The target is a DUF3861 family protein from Alphaproteobacteria.

Target sequence: MPSHYTITIQPNDGSGTRTGVAPLTFEIVNHDDLFAILSRIEANAAVPPAEAAEFVFGLKLFLEVLIRHRKNALFAELWSPMSDFVKRLKALGPRAPAYWRTQYCQS

Starting minibinder: EPFIILEYPKGKKAEGEKPVKALKARAKELGLDVEIDPVAVKNKTAEEFAEYVKIAQEALDSKNVPIVNPFPQ

This is the structural model for those sequences.
């Protein structure tokens, strides 16, 4: 079942205090549960933890657009390398198999 | 919109397109509005492709067509 999200990008001053610049808000649909994927990436340490959300949301948002435009020549050339990247990312395996799904993640 | 994308081993276009054609015919027979596309990729094995074809057939036959794509999580 596809997942729906509202994304807001709020400019801030680098200390977390929002600026007077108006935020951008938009709605997306993704074929995956992005928070479940985030938990998996945090668990297998594919990137430093501080970068996990940036990586997962950046990746999945882009991949959904890539899927949508897969027949456009600009995007078509990216399919095979991105498919390879995702396959290799998933193959990093259970260094920390703490995502709920693994039947032996606590052992 | 529901879709099925079947990644087949690069260089095996005929083998990749045959199951797609069968799946399209089956979807039409069942009255399902599903986009079904083959895509050539470098690092797909014949065994991996056969497994995805089986999953896609089961999804169509159950009339519960989830999105089947190469980037699931």
């Amino acid at each position: 079942m596809p997942s729906h999200y509202t994304i807001t990008i709020q400019p801030n001053d680098g200390s977390g205090t929002r600026t007077g610049v108006a935020p951008l808000t938009f709605e997306i649909v993704n074929h995956d549960d992005l928070f479940a994927i985030l938990s998996r990436i945090e668990a297998n340490a594919a990137v430093p933890p501080a970068e996990a959300a940036e990586f997962v949301f950046g990746l999945k948002l882009f991949l959904e657009v890539l899927i949508r435009h897969r027949k456009n020549a600009l995007f078509a050339e990216l399919w095979s390398p991105m498919s390879d990247f995702v396959k290799r990312l998933k193959a990093l395996g259970p260094r920390a198999p703490a995502y709920w799904r693994t039947q032996y993640c606590q052992s | 919109e529901p879709f099925i994308i079947l990644e087949y081993p690069k260089g095996k276009k005929a083998e990749g397109e045959k199951p797609v054609k069968a799946l399209k015919a089956r979807a039409k027979e069942l009255g399902l509005d599903v986009e079904i596309d083959p895509v050539a990729v470098k690092n797909k094995t014949a065994e991996e492709f056969a497994e995805y074809v089986k999953i896609a057939q089961e999804a169509l036959d159950s009339k519960n067509v989830p999105i089947v794509n190469p980037f699931p999580q």

Every structure and outcome here is computed, with a predicted interface score rather than an experiment deciding each verdict.

Round 1: what happens when the binder takes D37Y in its second strand and F71H in its C-terminal loop? The starting design has no reliable placement on the target, so neither Asp37 nor Phe71 has known partners.

Prediction: The variant is inferior by the score. It cannot be placed reliably either, leaving no contacts to explain why.

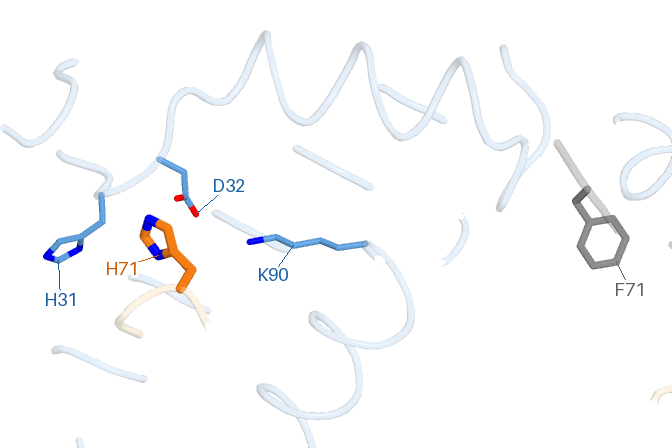
F71H near target His31, Asp32 and Lys90, with the old binder overlaid on the new pose, the old side chain gray, the new one orange and target residues blue. Here and below, any dashes link polar atoms that lie close in one sampled model; the text follows the consensus of the predictions, so the two can differ.

Round 2: how do E7D, E51R and P72R fare? They shorten the binder's Glu7 in the first strand, reverse the charge of Glu51 in the second helix and replace Pro72 in the terminal loop.

Prediction: They come out behind, and the added positive charge brings no clear docking position.

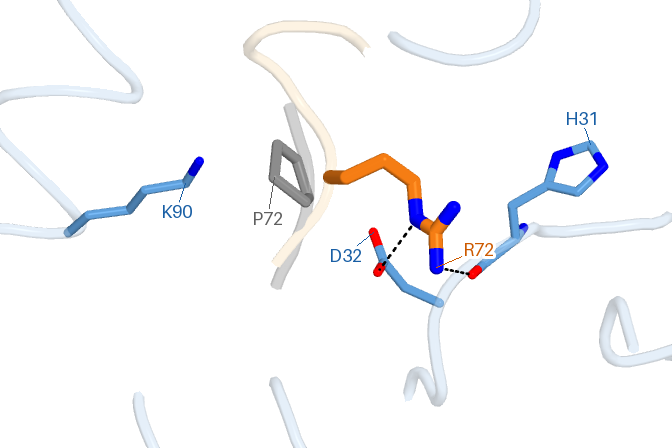
P72R beside target His31, Asp32 and Lys90.

Round 3: what about E35L and N43Y, which make the binder's strand residue Glu35 and loop residue Asn43 more hydrophobic?

Prediction: Modelled binding is weaker, and the arrangement of the two proteins stays uncertain.

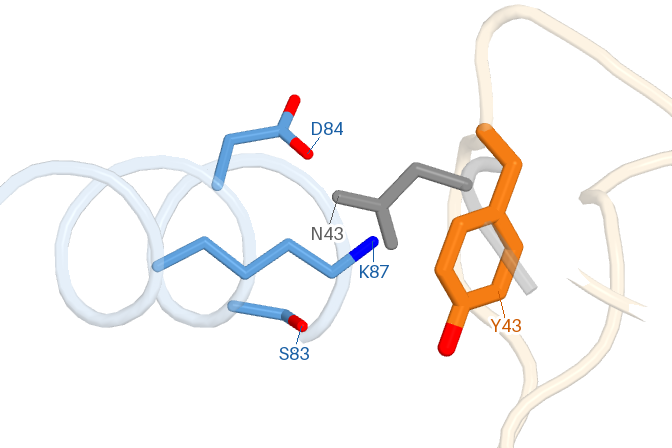
N43Y with target Ser83, Asp84 and Lys87.

Round 4: what follows from F3K and D37E, which put a charge in place of the binder's first-strand Phe3 and lengthen its Asp37?

Prediction: The pair is inferior to the start by the score, with no trustworthy interface to interpret.

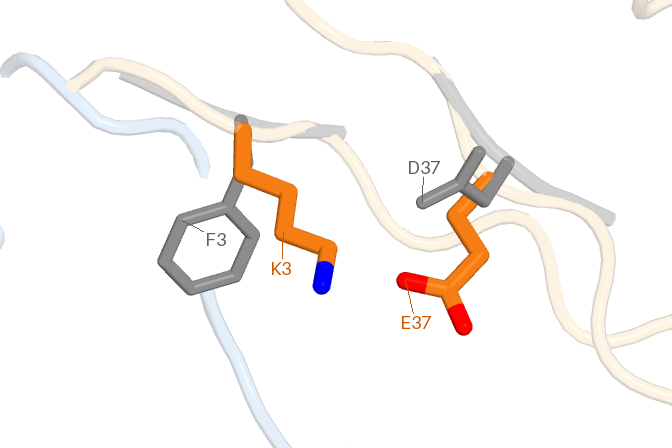
F3K and D37E, with the old binder overlaid on the new pose and no target residue near enough to draw.

Round 5: how does the binder respond to E7L and E35F, which trade an acid on each strand for a hydrophobic side chain?

Prediction: Computed binding is reduced, and the docking remains unresolved.

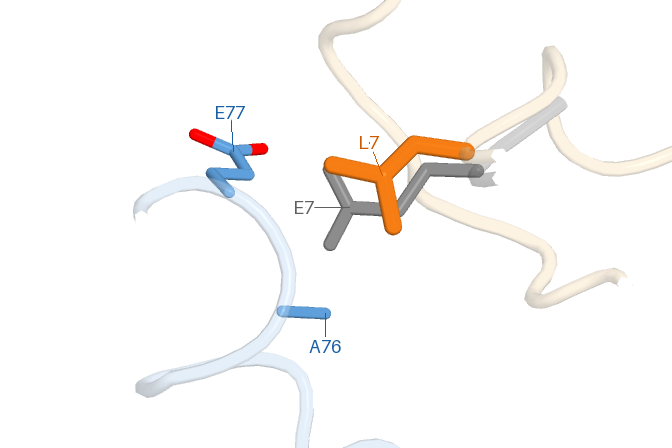
E7L near target Ala76 and Glu77, with the old binder overlaid on the new pose.

Round 6: what if P70E and P72T remove two prolines from the binder's terminal loop?

Prediction: Expected binding is essentially unchanged, so the start remains the running best. A defined pose does appear: binder Glu70 lies against target Ser83 and Lys87 and forms a salt bridge with Lys90, while binder Thr72 meets target His31. Both also make backbone hydrogen bonds with target Lys90. Plausible contacts alone evidently do not guarantee a better score.

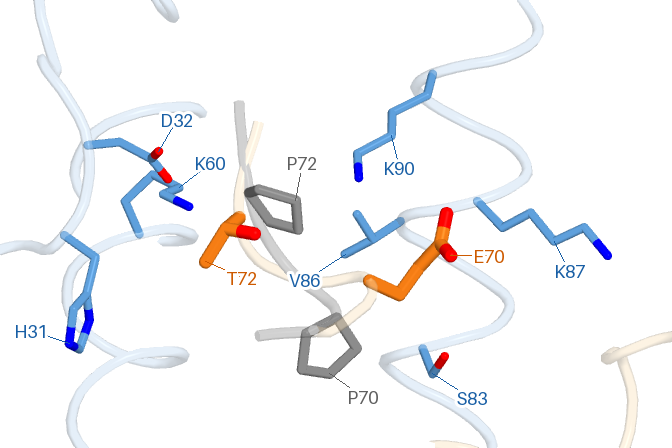
P70E and P72T among target His31, Ser83, Lys87 and Lys90.

Round 7: where do E7D and F71N lead? The binder's Glu7 gets shorter, and its Phe71 gives up a ring for a small amide.

Prediction: This variant falls behind the start, and its placement is too uncertain to suggest a cause.

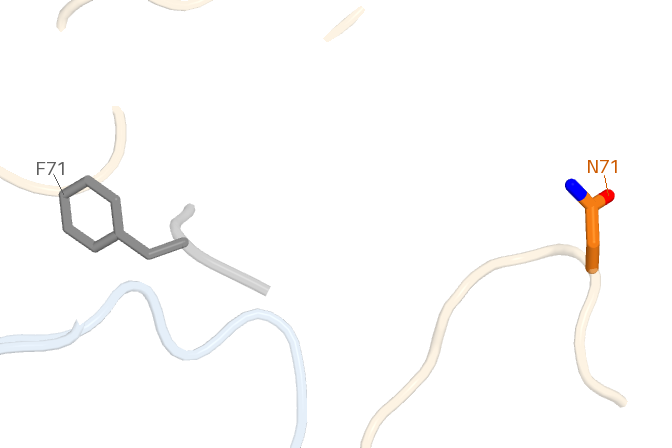
F71N, with the old binder overlaid on the new pose and no target residue within drawing range.

Round 8: what do V41Q, P72Y and Q73W do? They replace the binder's loop residue Val41 and its last two residues, none with established contacts.

Prediction: Modelled binding is stronger, and all three mutations enter the running best. Binder Trp73 nestles against target Asp32, Ile37, Lys60, Val86, Leu89 and Lys90. Binder Tyr72 hydrogen bonds to target His31 and Glu64 and leans on target Ile67, while binder Gln41 hydrogen bonds to target Asp84 and the Ser80 backbone. The rings probably anchor the tail by burying nonpolar surface, though no single mutation can take the credit.

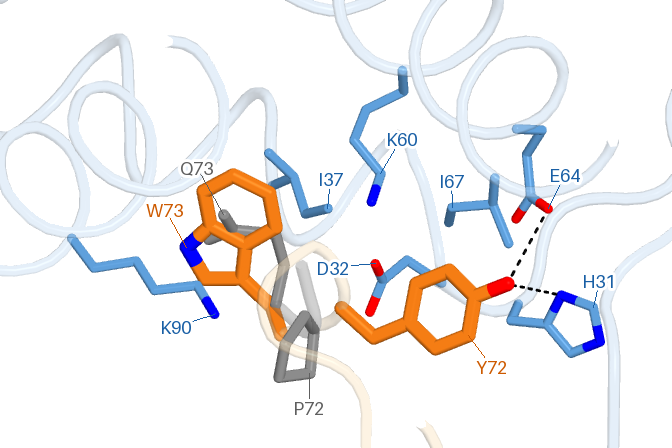
Q73W and P72Y with target His31, Asp32, Ile37, Lys60, Glu64, Ile67 and Lys90.

Round 9: what is the effect of E7M and I67A? In the running best, binder Glu7 hydrogen bonds to target Trp79 and Ser83, and the binder's own Ile67 rests on target His31.

Prediction: The pair is predicted to destabilize the complex greatly, and the defined pose disappears. Methionine cannot reproduce the carboxylate's hydrogen bonds and alanine offers little packing surface, so either loss could matter.

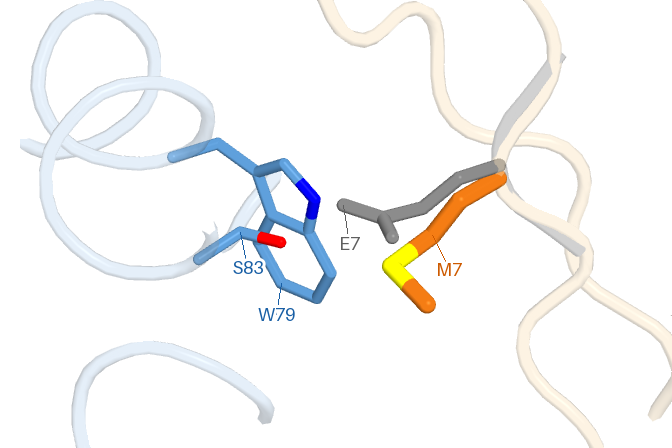
E7M beside target Trp79 and Ser83, with the variant overlaid on the earlier pose.

Round 10: how do V39Y and F71Y play out? Binder Val39 touches target Trp79, and binder Phe71 sits among target Leu63, Leu66, Ile67, Trp79, Met82, Ser83 and Val86.

Prediction: The variant is far inferior by the score and no longer docks convincingly. A hydroxyl may be costly to bury in that largely hydrophobic pocket, or a tyrosine at binder position 39 may crowd the interface.

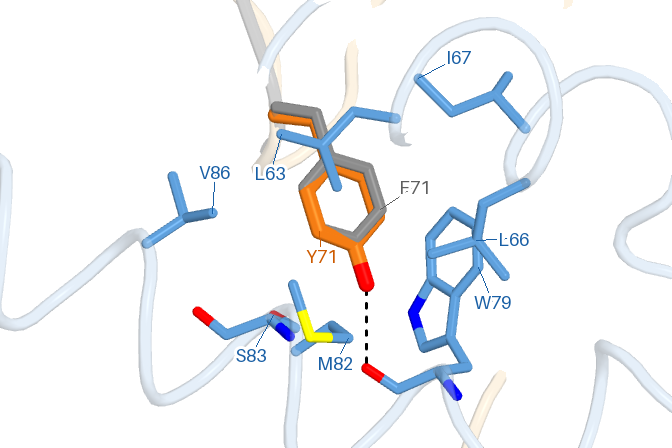
F71Y among target Leu63, Leu66, Ile67, Trp79, Met82 and Val86.

Round 11: and if F71Y comes with V39A, shrinking the binder valine that touches target Trp79?

Prediction: Computed binding is again much weaker, with no dependable pose. Suspicion falls on the shared F71Y, although binder position 39 might also tolerate neither a larger nor a smaller residue.

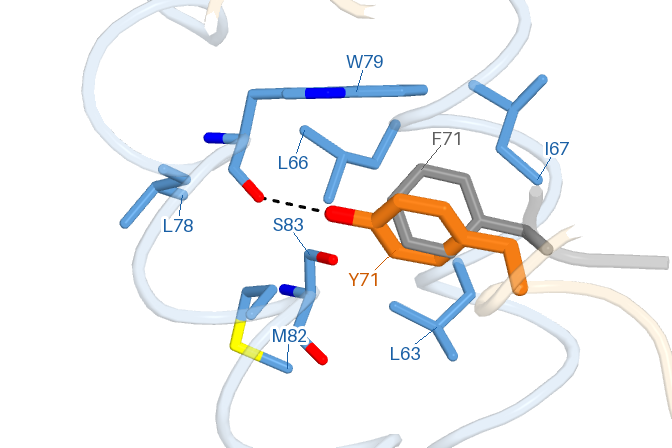
F71Y with target Leu63, Leu66, Leu78, Trp79 and Met82.

Round 12: what comes of Y52D and I67V? Binder Tyr52, in the second helix, has no lasting target contact, while binder Ile67 lies against target His31.

Prediction: The pair comes out ahead and joins the running best. Binder Val67 keeps the contact with target His31, and binder Asp52 finds no regular partner, so the contacts do not explain the gain.

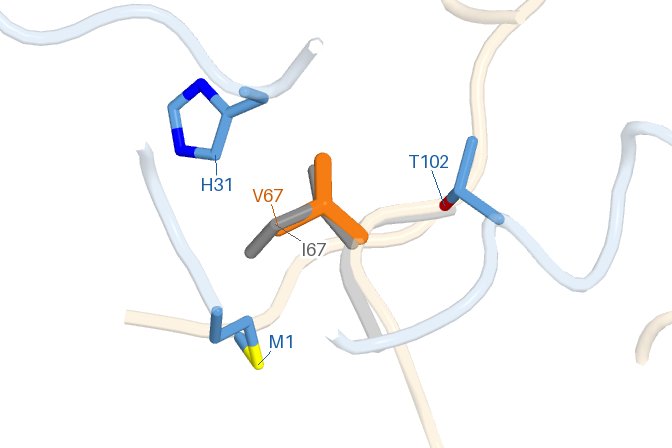
I67V near target Met1, His31 and Thr102.

Round 13: what do two histidines, E7H and Y72H, bring? Binder Glu7 hydrogen bonds to target Trp79 and Ser83, and binder Tyr72 to target His31 and Glu64.

Prediction: Expected binding is sharply reduced, and the binder loses its clear placement. Histidine has neither glutamate's negative charge nor tyrosine's reach, which may disrupt either set of bonds.

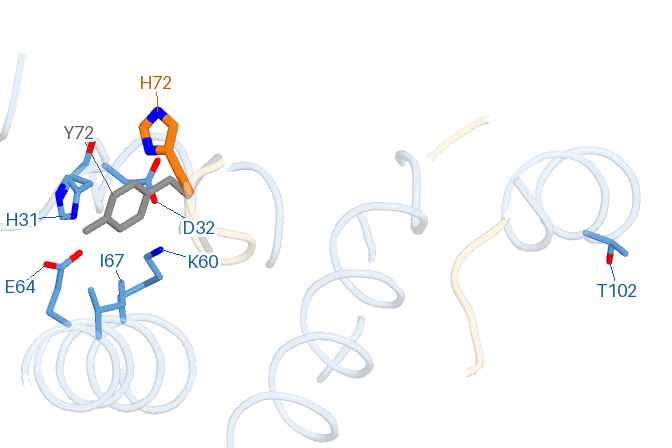
Y72H with target His31, Asp32, Glu64 and Ile67.

Round 14: how about I5W and P66Q? Binder Ile5, on the first strand, fits against target Arg70 and Trp79, whereas binder Pro66, in a loop, has no consistent partner.

Prediction: The variant lands far behind. Binder Trp5 keeps only target Trp79, and binder Gln66 grazes target His31. Binder Glu35 gains a salt bridge to target Lys71, but binder Gln41 and Lys42 lose hydrogen bonds to target Asp84 and Ser80, respectively, and binder Lys44 approaches the like-charged target Lys87. The bulky indole plausibly shifts the binder on its site.

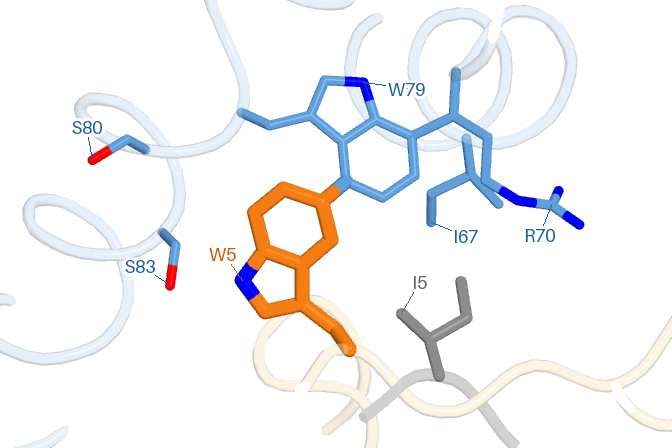
I5W beside target Ile67, Arg70 and Trp79.

Round 15: what changes with D52G, P66T and Y72F? Of the three binder residues, only Tyr72 consistently engages the target, including hydrogen bonds to His31 and Glu64.

Prediction: The score is about level, and the running best stands. Binder Phe72 gives up those two bonds but retains packing with target His31 and Ile67 and a backbone hydrogen bond to Lys90. This suggests that the ring matters more than its hydroxyl.

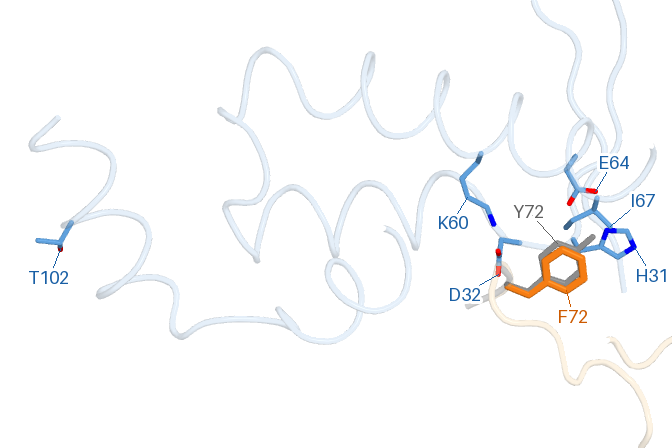
Y72F with target His31, Asp32, Glu64 and Ile67.

Round 16: how do the loop mutations K44Q and P70T compare? Binder Lys44 has no persistent contact, while binder Pro70 touches target Trp79 and makes a backbone hydrogen bond with Lys90.

Prediction: They are predicted to stabilize the complex, and both are kept. Binder Gln44 hydrogen bonds to target Lys87, and binder Thr70 settles against target Ser83, Val86 and Lys87 with the backbone bond intact. Binder Glu7 takes over from Glu48 in a salt bridge to target Lys87, and binder Gln41 trades its hydrogen bond to the target's Ser80 backbone for one to Ser83. Removing a positive charge near target Lys87 may help, as may the new packing.

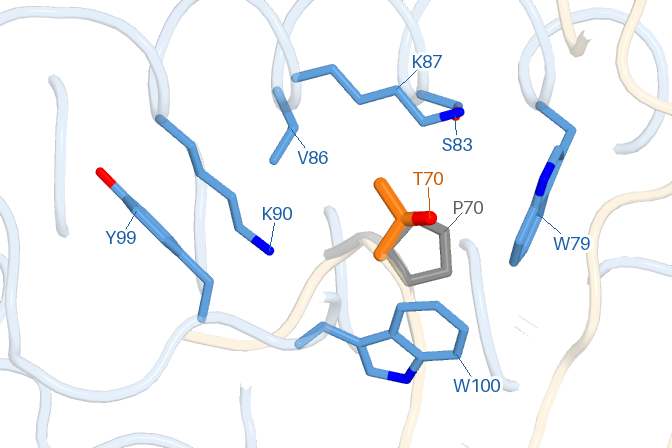
P70T among target Trp79, Ser83, Val86, Lys87 and Lys90.

Round 17: what results from I5E and N69F? Binder Ile5 contacts target Arg70 and Trp79, and binder Asn69, in the terminal loop, only brushes target Ile67 and Lys90.

Prediction: Modelled binding is far weaker, and no credible pose remains. Glutamate probably suits the target's Trp79 ring poorly despite the nearby arginine, though the added phenylalanine could also be responsible.

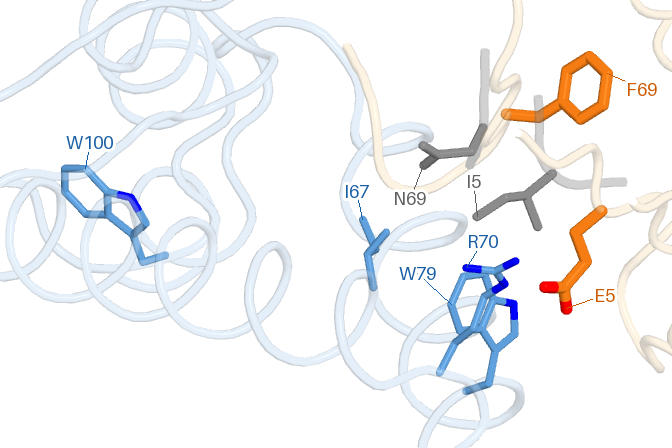
I5E and N69F with target Ile67, Arg70, Trp79 and Trp100.

Round 18: what about two charge reversals, E1K and K42D? Binder Glu1 has no regular partner, and binder Lys42 meets target Ser80 through packing and a backbone hydrogen bond.

Prediction: Computed binding is about the same, so neither is adopted. Binder Lys1 remains unengaged and Asp42 keeps both interactions, which presumably depend little on side-chain charge.

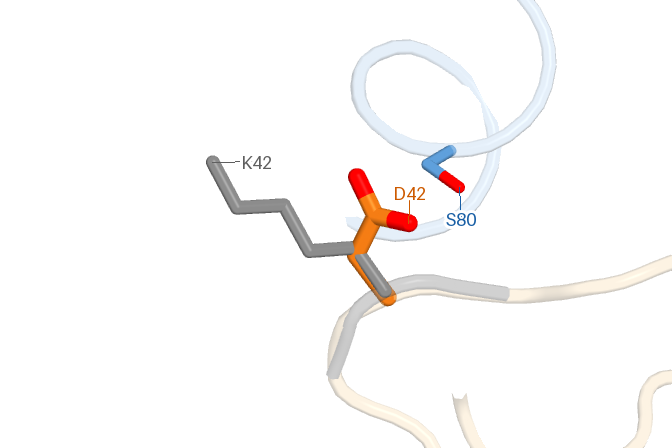
K42D next to target Ser80.

Round 19: what happens with P19A and P66T? Neither the binder's Pro19, in the first helix, nor its Pro66 stays in touch with the target.

Prediction: The variant is superior by the score and becomes the running best. Binder Ala19 has no stable contact, and Thr66 just skims target Met1. Binder Glu48 regains its salt bridge to target Lys87, while binder Gln44 loses its bond to that lysine and binder Thr70 leaves target Ser83. These exchanges do not clearly explain the gain. Alanine may suit the helix better than proline, and P66T was part of a level result in round 15, but neither mutation is tested alone.

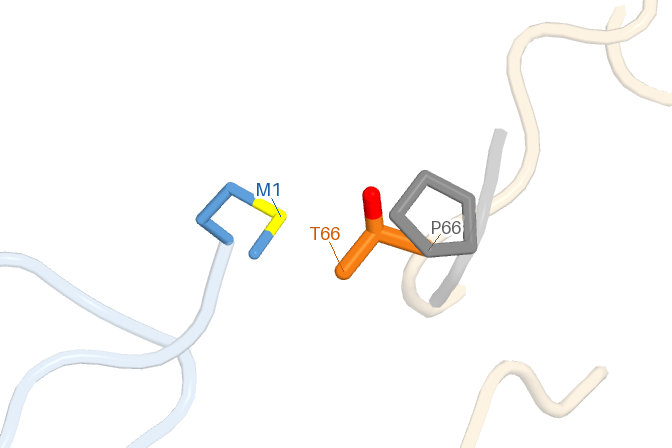
P66T near target Met1.

The best design overall carries P19A, V41Q, K44Q, Y52D, P66T, I67V, P70T, P72Y and Q73W. It comes out far ahead of the start in the prediction, with a confidently modelled interface.

Final sequence: EPFIILEYPKGKKAEGEKAVKALKARAKELGLDVEIDPVAQKNQTAEEFAEDVKIAQEALDSKNVTVVNTFYW

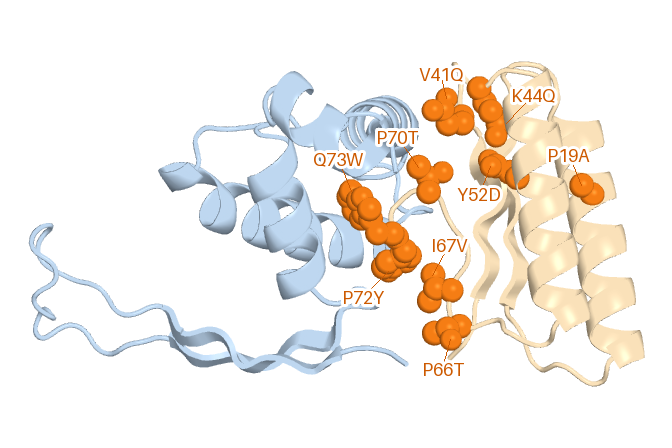
The final complex, with the target pale blue, the binder pale orange and side chains that differ from the start shown as orange spheres.

Against this target, the predictions favor a binder with an aromatic tail. Its Phe71 fills the hydrophobic pocket between target helices, lined by Leu63, Leu66, Ile67, Trp79, Met82 and Val86. Tyrosine, or apparently phenylalanine, at binder position 72 covers target His31 and Ile67, and binder Trp73 reaches target Ile37, Val86 and Leu89. Backbone hydrogen bonds with target Asp32, Lys60 and Lys90 accompany this packing.

Around the tail, they favor modest aliphatic side chains: binder Ile5 and Val39 on target Trp79, and binder Val67 on target His31. Acids complement the target's positive charges, with binder Glu7 and Glu48 pairing with target Lys87, and binder Glu35 and Asp37 with target Arg70. The amides of binder Gln41 and Asn43 hydrogen bond to target Asp84.

The binder changes to avoid, each inferred from mutations made in combination, are a polar group at position 71, histidine at 72, a bulky or charged residue at 5, and the loss of glutamate at 7.